Side-chain changes in an antibody Fv against a biotin attachment protein

The starting design is an antibody Fv of 233 residues, modelled with loops from VH and VL resting on a largely acidic face of a biotin attachment protein from Actinomycetes. The target sequence may represent a single domain of that protein. All structures and outcomes here are computed predictions, plausible but untested by experiment.

Target sequence: MSEIVVPKWGLTVEEVTILEWYKKPGDPVAADEPVCLVETDKVTQEIVSQVDGTVLELLAEDGDEVPIGQPIAKLGP

Starting design: VH: EVQLVQSGAEVKKPGASVKVSCKASGYTSTVHTIHWVRQAPGQGLEWIGGINRVIGIAKYRRKFQGRVTMTADTSTSTVYMELSSLRSEDTAVYYCTRLPRSIDEEGNDYWGQGTLVTVSS VL: DVQVTQSPSSLSASVGDRVTITCRSSQSIESGRRINLFSWYLHKPGKAPQLLIYGISNRASGVPDRFSGSGSGTDFTLTISSLQPEDFATYYCLQHLKTLATFGQGTKVEIK

Predicted starting complex, target first:
């Protein structure tokens, strides 16, 4: 089981807002594929998966504010 | 079918605290963030705060910051909202809710039945 | 905190009338995108609020097609194309994109 975490984009970014998930539980995910859109300060960015897998669970919901490094999805094979 | 079931009505005196529970039942694997909303008599709907029960992160409206605490017990699928230093204007029906998400193509939301909290001398 | 101003605060209308309710948000919501958490609710005394519209313009399951939502930026509209007797209630918009969800003040629709 792998996790997708909020990456650290810089020294001053401490949290992101989840704007939109592109994936649902059961969906396949490829490495480097965008999985959600987030907002940092006033810039939108996409979070990608580091690995191939299948989405098992989305841990954060649209509208949640979560800190850098927070696991936000669980992946399976 | 997801259901949110809240604890029963409460009568409190000014200065006391109240803790309202909201238990999720049914298929809840996608119900993570629970919001709390209240309506005082003759007033509109007012959002208080929300908690992601899986991650354990809570956020509150500034008006309530310092008086509200939201917690989750994952073993019982229950979230709690505790409001302290009660005043008469806190008399309201309190709802827990799961608001609609962008990934929910049918626009599903869920609301508890409401909990009347009465603050009187 | 985001401010959401809803108008009118009340209105009277007859069965069959077209009704329009508006909300203005103090912060712009990105338009034309999949990131729009803006909803409309119907609320009757003694019942939990009922979702009508989510994502600005999507009808919730079971909601009749006389209800429609539109808008972009800071301005959003709920339209009831032909008011029915069961539609008198108080209506609320809700902006819930950022952490701090905010309801409009509500619009009471009375049938006359």
């Amino acid at each position: 089981m792998s996790e997708i975490v909020v990456p650290k984009w810089g020294l001053t970014v401490e949290e992101v807002t989840i704007l939109e998930w592109y994936k649902k539980p059961g969906d396949p995910v490829a490495a480097d594929e965008p999985v959600c859109l987030v907002e940092t300060d006033k810039v939108t960015q996409e979070i990608v998966s580091q690995v191939d897998g299948t989405v098992l669970e989305l841990l954060a919901e649209d509208g949640d504010e979560v800190p850098i490094g927070q696991p936000i999805a669980k992946l399976g094979p | 079918e997801v259901q949110l079931v809240q604890s029963g009505a409460e009568v409190k005196k000014p200065g006391a605290s109240v803790k309202v529970s909201c238990k999720a039942s049914g298929y809840t694997s996608t119900v993570h963030t629970i919001h709390w909303v209240r309506q005082a008599p003759g007033q509109g709907l007012e959002w208080i705060g929300g908690i992601n029960r899986v991650i354990g992160i809570a956020k509150y409206r500034r008006k309530f910051q310092g008086r509200v605490t939201m917690t989750a017990d994952t073993s019982t699928s229950t979230v709690y909202m505790e409001l302290s230093s009660l005043r008469s204007e806190d008399t309201a029906v309190y709802y827990c809710t799961r608001l609609p998400r962008s990934i929910d193509e049918e626009g599903n939301d869920y609301w508890g039945q409401g909990t009347l909290v009465t603050v009187s001398s | 905190d985001v401010q959401v101003t809803q108008s009118p605060s009340s209105l009277s209308a007859s069965v069959g009338d077209r009704v329009t309710i508006t909300c203005r948000s103090s912060q712009s919501i990105e338009s034309g995108r999949r990131i729009n958490l803006f909803s409309w609710y119907l609320h009757k005394p003694g019942k939990a609020p009922q979702l009508l519209i989510y994502g600005i313009s999507n009808r919730a399951s079971g909601v009749p097609d006389r209800f429609s939502g539109s808008g972009s930026g800071t301005d959003f509209t709920l339209t009831i194309s032909s008011l029915q007797p069961e539609d008198f209630a108080t209506y609320y918009c809700l902006q819930h994109l950022k952490t701090l969800a905010t309801f409009g003040q509500g619009t009471k629709v009375e049938i006359k």

Numbering is sequential along each chain and follows no antibody scheme. VH His32, Thr33 and Asn52 hydrogen-bond along the target stretch from Glu57 to Asp64, with VH Ile55 and Ile57 packed nearby. The third VH loop reaches target Trp21, Lys24, Glu61 and Asp62, while VL extends the interface to target Leu19, Glu20 and Glu39. Each mutant is made from, and compared with, the best design so far, called the baseline.

Versus the baseline, the VH I103L mutant is predicted to bind about equally well. Isoleucine at this position in the third VH loop rests against target Trp21, and leucine does the same, which suggests that either hydrophobic shape suits the aromatic ring. VH Thr33 stops packing against target Glu61 at no evident cost. The baseline keeps Ile103.

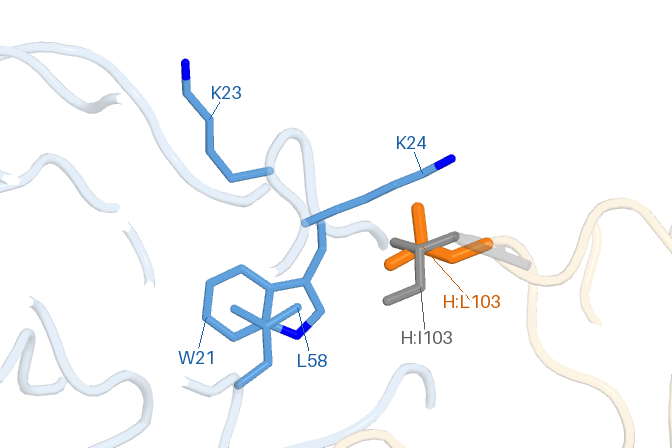
VH I103L near target Trp21, Lys24 and Leu58, with the old side chain gray, the new one orange and target residues blue. Here and below, any dashes link polar atoms that lie close in one sampled model; the text counts only contacts that most of the models share.

Let's talk about VH S102P. It leaves predicted binding about the same. Serine hydrogen-bonds to target Asp62 through its backbone and side chain, whereas proline has neither an amide hydrogen nor a hydroxyl and finds no lasting contact. New contacts, from VL Leu97 to target Thr17 and from VL Lys98 to target Gly63 and Glu65, may compensate. Serine stays.

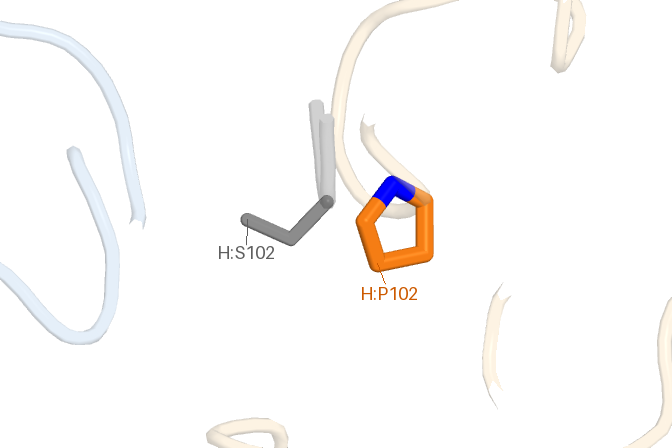
VH S102P, with the old binder laid onto the new pose and no target residue close enough to draw.

The binder with VH N52R is predicted to fall far short of the baseline. Asparagine, in the second VH loop, hydrogen-bonds to target Asp64 and the backbone of target Leu59. With arginine, the Fv cannot be placed reliably on the target. A positive charge might seem suited to an acidic surface, but it probably cannot replace the geometry of the compact amide.

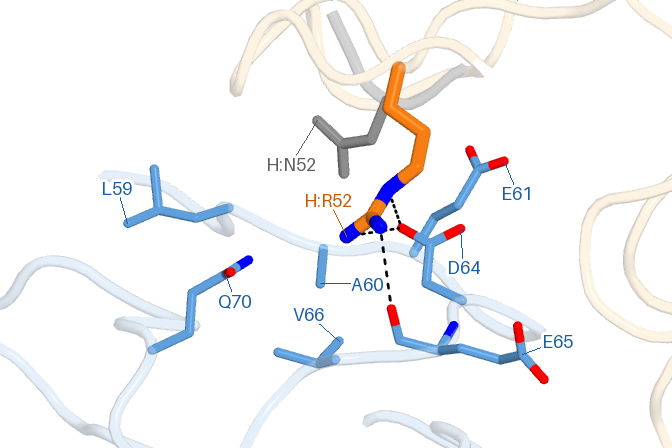
VH N52R with target Leu59, Glu61, Asp64 and their neighbours.

Versus the baseline, the VH T33Y mutant is expected to be a much weaker binder. Threonine, in the first VH loop, lies against target Glu61, bonds to it through the backbone and also hydrogen-bonds to target Asp64. The mutant yields no trustworthy arrangement to inspect, though the tyrosine ring may simply be too large for so close an approach.

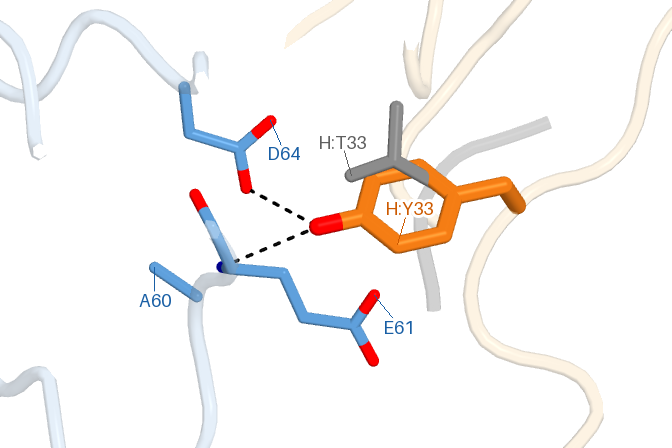
VH T33Y beside target Ala60, Glu61 and Asp64.

Let's talk about VH E105D. It is predicted to help binding and joins the baseline. Glutamate in the third VH loop forms a salt bridge with target Lys24, while the shorter aspartate holds no steady contact in this model. The Fv shifts: VH Thr33 gains a hydrogen bond to target Glu61, VH Val54 meets target Leu59, and VL Ile35 meets target Asp62, although VH His32 loses hydrogen bonds. The benefit may come from this reseating.

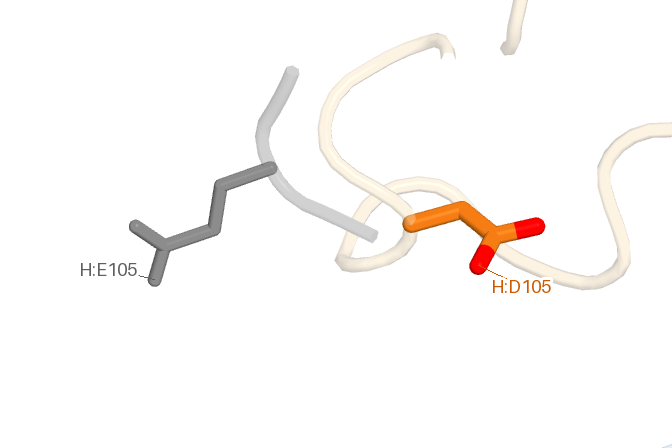
VH E105D, with the old binder overlaid on the new pose and no target residue within drawing distance.

The binder with VL R34L is modelled to underperform the baseline. Arginine, in the first VL loop, lies along target Glu20 and pairs with its charge. Leucine instead touches target Leu19 and Asp62, which VL Ile35 ceases to contact. VL Arg33 takes over the salt bridge, so the cost may lie more in disturbing the loop's packing than in losing a charge.

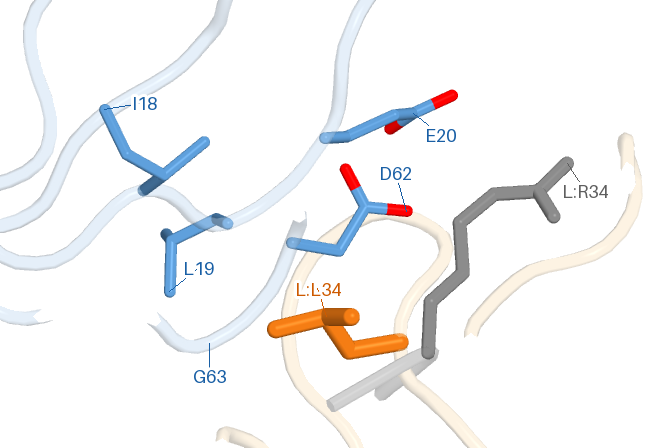
VL R34L near target Leu19, Glu20 and Asp62.

Versus the baseline, the VH R101T mutant is predicted to be the stronger binder. Arginine forms a salt bridge with target Glu61, whereas threonine only grazes target Glu61 and Asp62. The Fv moves, giving up some contacts, but VH His32 regains its hydrogen bond to target Glu57, VH Ile55 reaches target Ala60, and VH Ser102 meets target Glu20. A small residue here may let its neighbours settle better. R101T is carried forward with E105D.

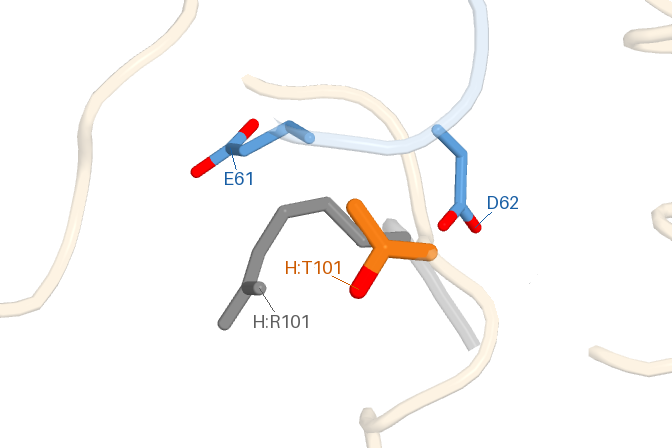
VH R101T by target Glu61 and Asp62, with the old binder laid onto the new pose.

Consider VH I55R. It sharply reduces predicted binding. Isoleucine in the second VH loop covers target Leu59 and Ala60, a nonpolar patch amid the acids. Arginine leaves that patch and merely brushes target Asp64. The Fv shifts, and VH His32 loses its hold on target Glu57, Leu58 and Leu59, suggesting that the hydrophobic contact also helps position the neighbouring loop.

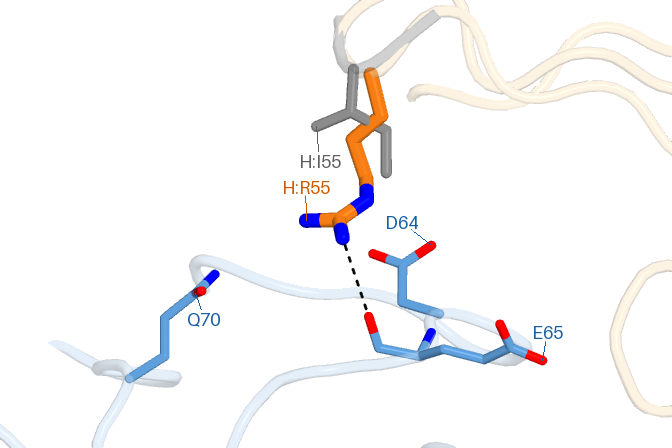
VH I55R near target Asp64, Glu65 and Gln70, with the old binder overlaid on the new pose.

The binder with VH H32K is expected to roughly match the baseline. Lysine replaces histidine's hydrogen bond to target Glu57 with a salt bridge and keeps the backbone bond to target Glu61, but drops the contacts with target Leu58 and Leu59. The exchange appears to balance, even though VL Arg33 also loses its salt bridge to target Glu46. Histidine stays.

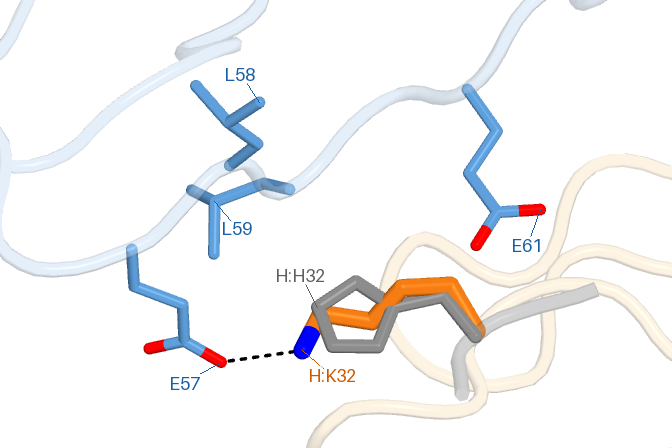
VH H32K alongside target Glu57, Leu58, Leu59 and Glu61.

Versus the baseline, the VH I57Y mutant is predicted to bind far more weakly. Isoleucine sits against target Glu65 and Val66. Tyrosine trades the valine for target Pro67 and adds a hydrogen bond to target Glu15. However, the Fv shifts, and the VH His32, Ile55 and Ser102 contacts gained with R101T disappear. Accommodating the ring probably costs more than the new contacts return.

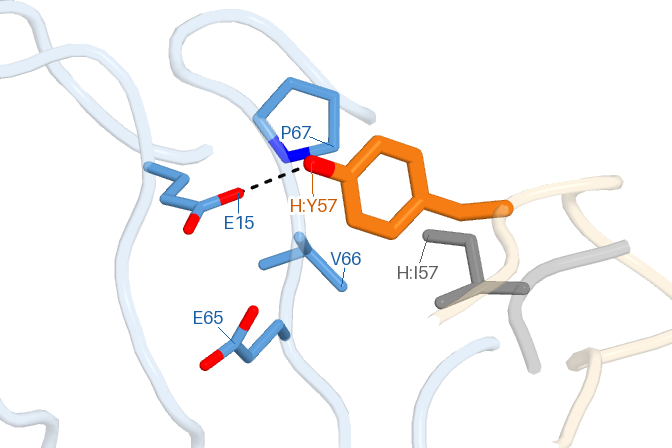
VH I57Y with target Glu15, Glu65, Val66 and Pro67.

Let's talk about VL T99L. It is predicted to hurt binding badly. Threonine, in the third VL loop, touches target Glu65. Leucine spreads across target Gly63, Asp64 and Glu65 and adds a backbone hydrogen bond to the glycine, while VL Lys98 loses its packing against target Glu39. The added contacts do not explain the decline, though a nonpolar group may shield those acids from water without offering them a partner.

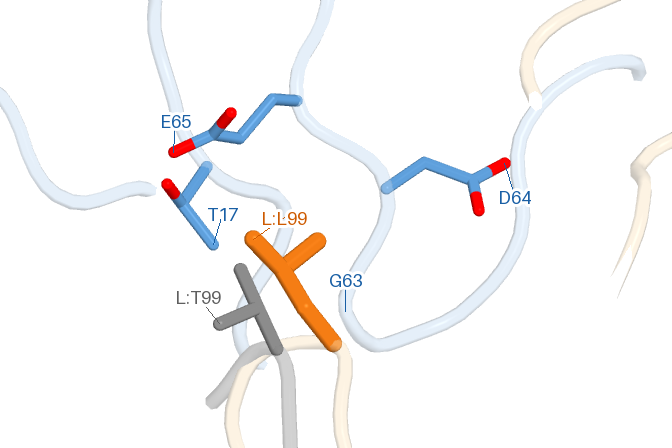
VL T99L near target Thr17, Gly63, Asp64 and Glu65.

The binder with VL R33N is computed to underperform the baseline. Arginine leans on target Tyr22 and forms a salt bridge with target Glu46, while asparagine scarcely reaches target Glu20. Since the H32K mutant loses the same bridge without a net penalty, the reach and packing of the long side chain may matter more than that particular charge pair.

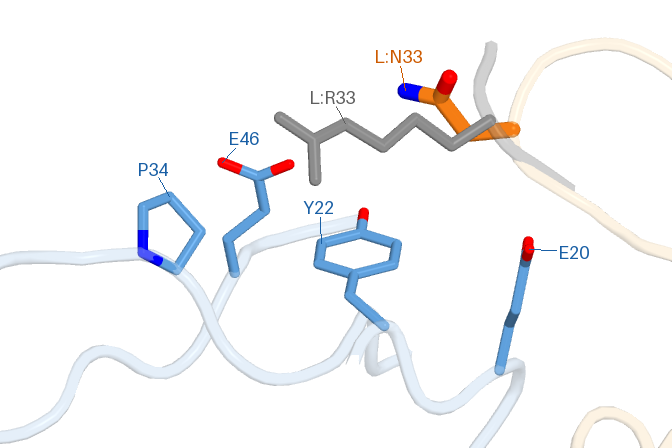
VL R33N with target Glu20, Tyr22, Pro34 and Glu46.

Versus the baseline, the VH S29Y mutant is expected to be much the weaker binder. Serine and tyrosine alike only skim target Glu57, so the local contacts offer no explanation. Farther away, VH Ser102 loses contacts with target Glu20, Trp21 and Asp62, which hints at an indirect effect of the first VH loop on the third.

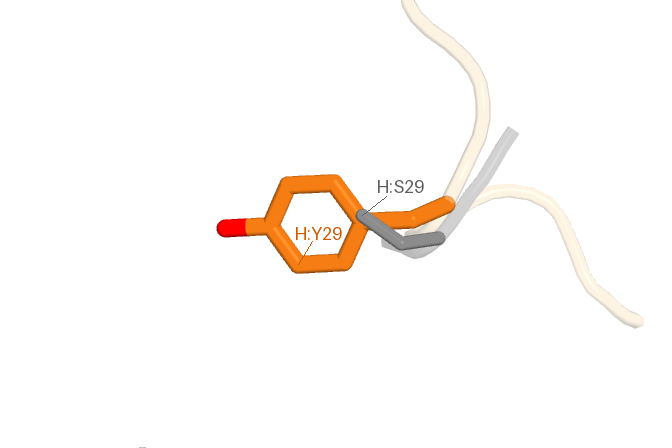
VH S29Y, with no target residue near enough to draw.

Consider VH T101L. It greatly weakens predicted binding. Unlike threonine, leucine packs against target Glu61, as arginine does in the starting design. The Fv shifts and gains some contacts, but VH His32 loses its bond to target Glu57, VH Ile57 leaves target Val66, and VH Ser102 leaves target Glu20. With arginine and leucine both faring worse than threonine, bulk seems unwelcome here, whether charged or nonpolar.

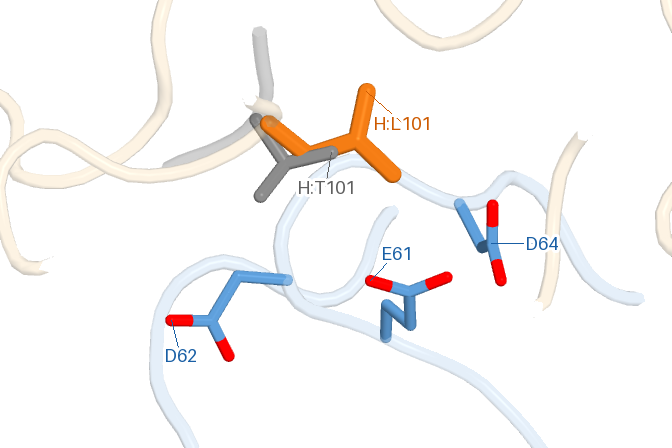
VH T101L near target Glu61, Asp62 and Asp64, with the old binder laid onto the new pose.

The binder with VH N52S is predicted to trail the baseline by a wide margin. No dependable bound arrangement emerges. Serine is polar but probably too short to span target Asp64 and the backbone of target Leu59 as asparagine does, so avoiding bulk appears insufficient at this position.

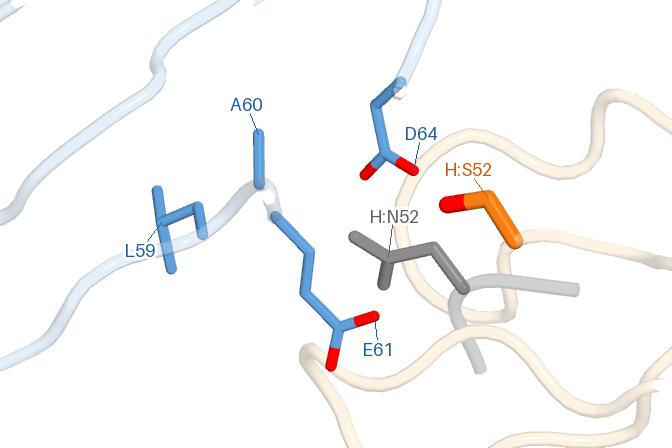
VH N52S beside target Leu59, Ala60, Glu61 and Asp64.

Versus the baseline, the VH N52L mutant is modelled as a far weaker binder. Leucine is close to asparagine in size and still touches target Asp64, but its side chain cannot hydrogen-bond. VH Thr33 also loses its bonds to target Glu61 and turns to target Asp64. A new salt bridge from VH Arg98 to target Glu61 does not rescue the mutant, which points to a need for the amide's chemistry.

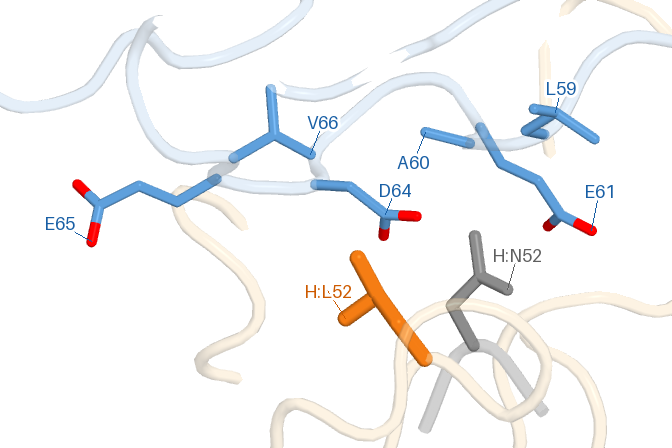
VH N52L with target Leu59, Glu61, Asp64 and nearby residues.

Let's talk about VL H96R. It is predicted to improve binding and is carried forward. Histidine, in the third VL loop, simply rests against target Asp62, whereas arginine hydrogen-bonds to that residue's backbone. A longer, positive donor plausibly suits this acidic loop. Meanwhile VL Arg33 leaves target Tyr22 and Glu46 for target Leu19, and VL Arg34 takes up the tyrosine contact.

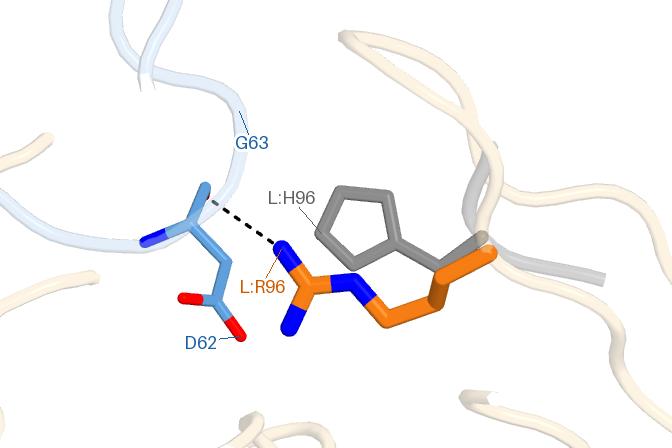
VL H96R next to target Asp62 and Gly63.

The binder with VH N52H is expected to perform far below the baseline. Asparagine still links target Asp64 and the backbone of target Leu59, while the histidine mutant cannot be positioned with any certainty. Histidine can donate and accept hydrogen bonds, but its ring presumably does not present them where the amide does.

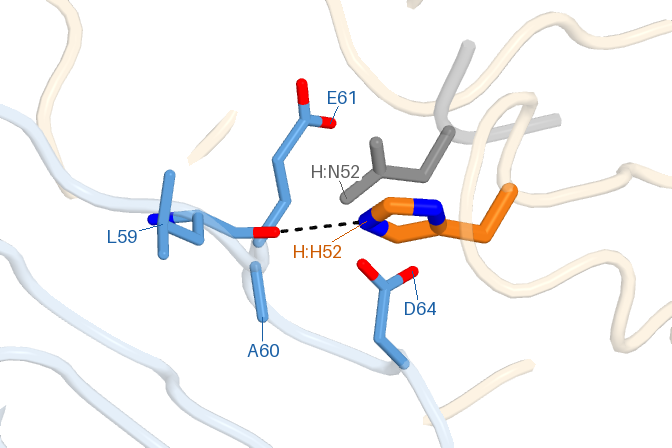
VH N52H near target Leu59, Ala60, Glu61 and Asp64.

The best design overall combines VH R101T+E105D with VL H96R and is predicted to bind far better than the start. Its interface is modelled with confidence, and in it VH Asp105 does form a salt bridge with target Lys24.

Final design: VH: EVQLVQSGAEVKKPGASVKVSCKASGYTSTVHTIHWVRQAPGQGLEWIGGINRVIGIAKYRRKFQGRVTMTADTSTSTVYMELSSLRSEDTAVYYCTRLPTSIDDEGNDYWGQGTLVTVSS VL: DVQVTQSPSSLSASVGDRVTITCRSSQSIESGRRINLFSWYLHKPGKAPQLLIYGISNRASGVPDRFSGSGSGTDFTLTISSLQPEDFATYYCLQRLKTLATFGQGTKVEIK

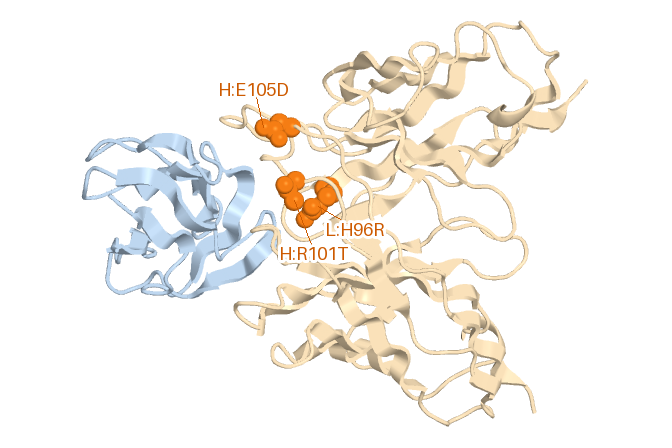
The final complex, with the target pale blue, the binder pale orange and side chains that differ from the start as orange spheres.

The predictions favor a binder that meets the target's Glu57 to Asp64 stretch with well-placed hydrogen bonds. That means asparagine at VH 52, threonine over a large ring at VH 33, histidine or lysine at VH 32, and arginine at VL 96. Around this polar core they favor aliphatic packing: VH Ile55 on target Leu59 and Ala60, VH Ile57 on target Val66, and isoleucine or leucine at VH 103 on target Trp21. They also prefer aspartate at VH 105 and the long arginines at VL 33 and 34.

Small side chains are favored at VH 29, VH 101 and VL 99. The changes to avoid are added bulk at those positions, arginine at VH 55, tyrosine at VH 57 and replacement of VH Asn52. Although this face is acidic, extra positive charge does not reliably improve predicted binding, and a new contact has to be weighed against what it displaces elsewhere.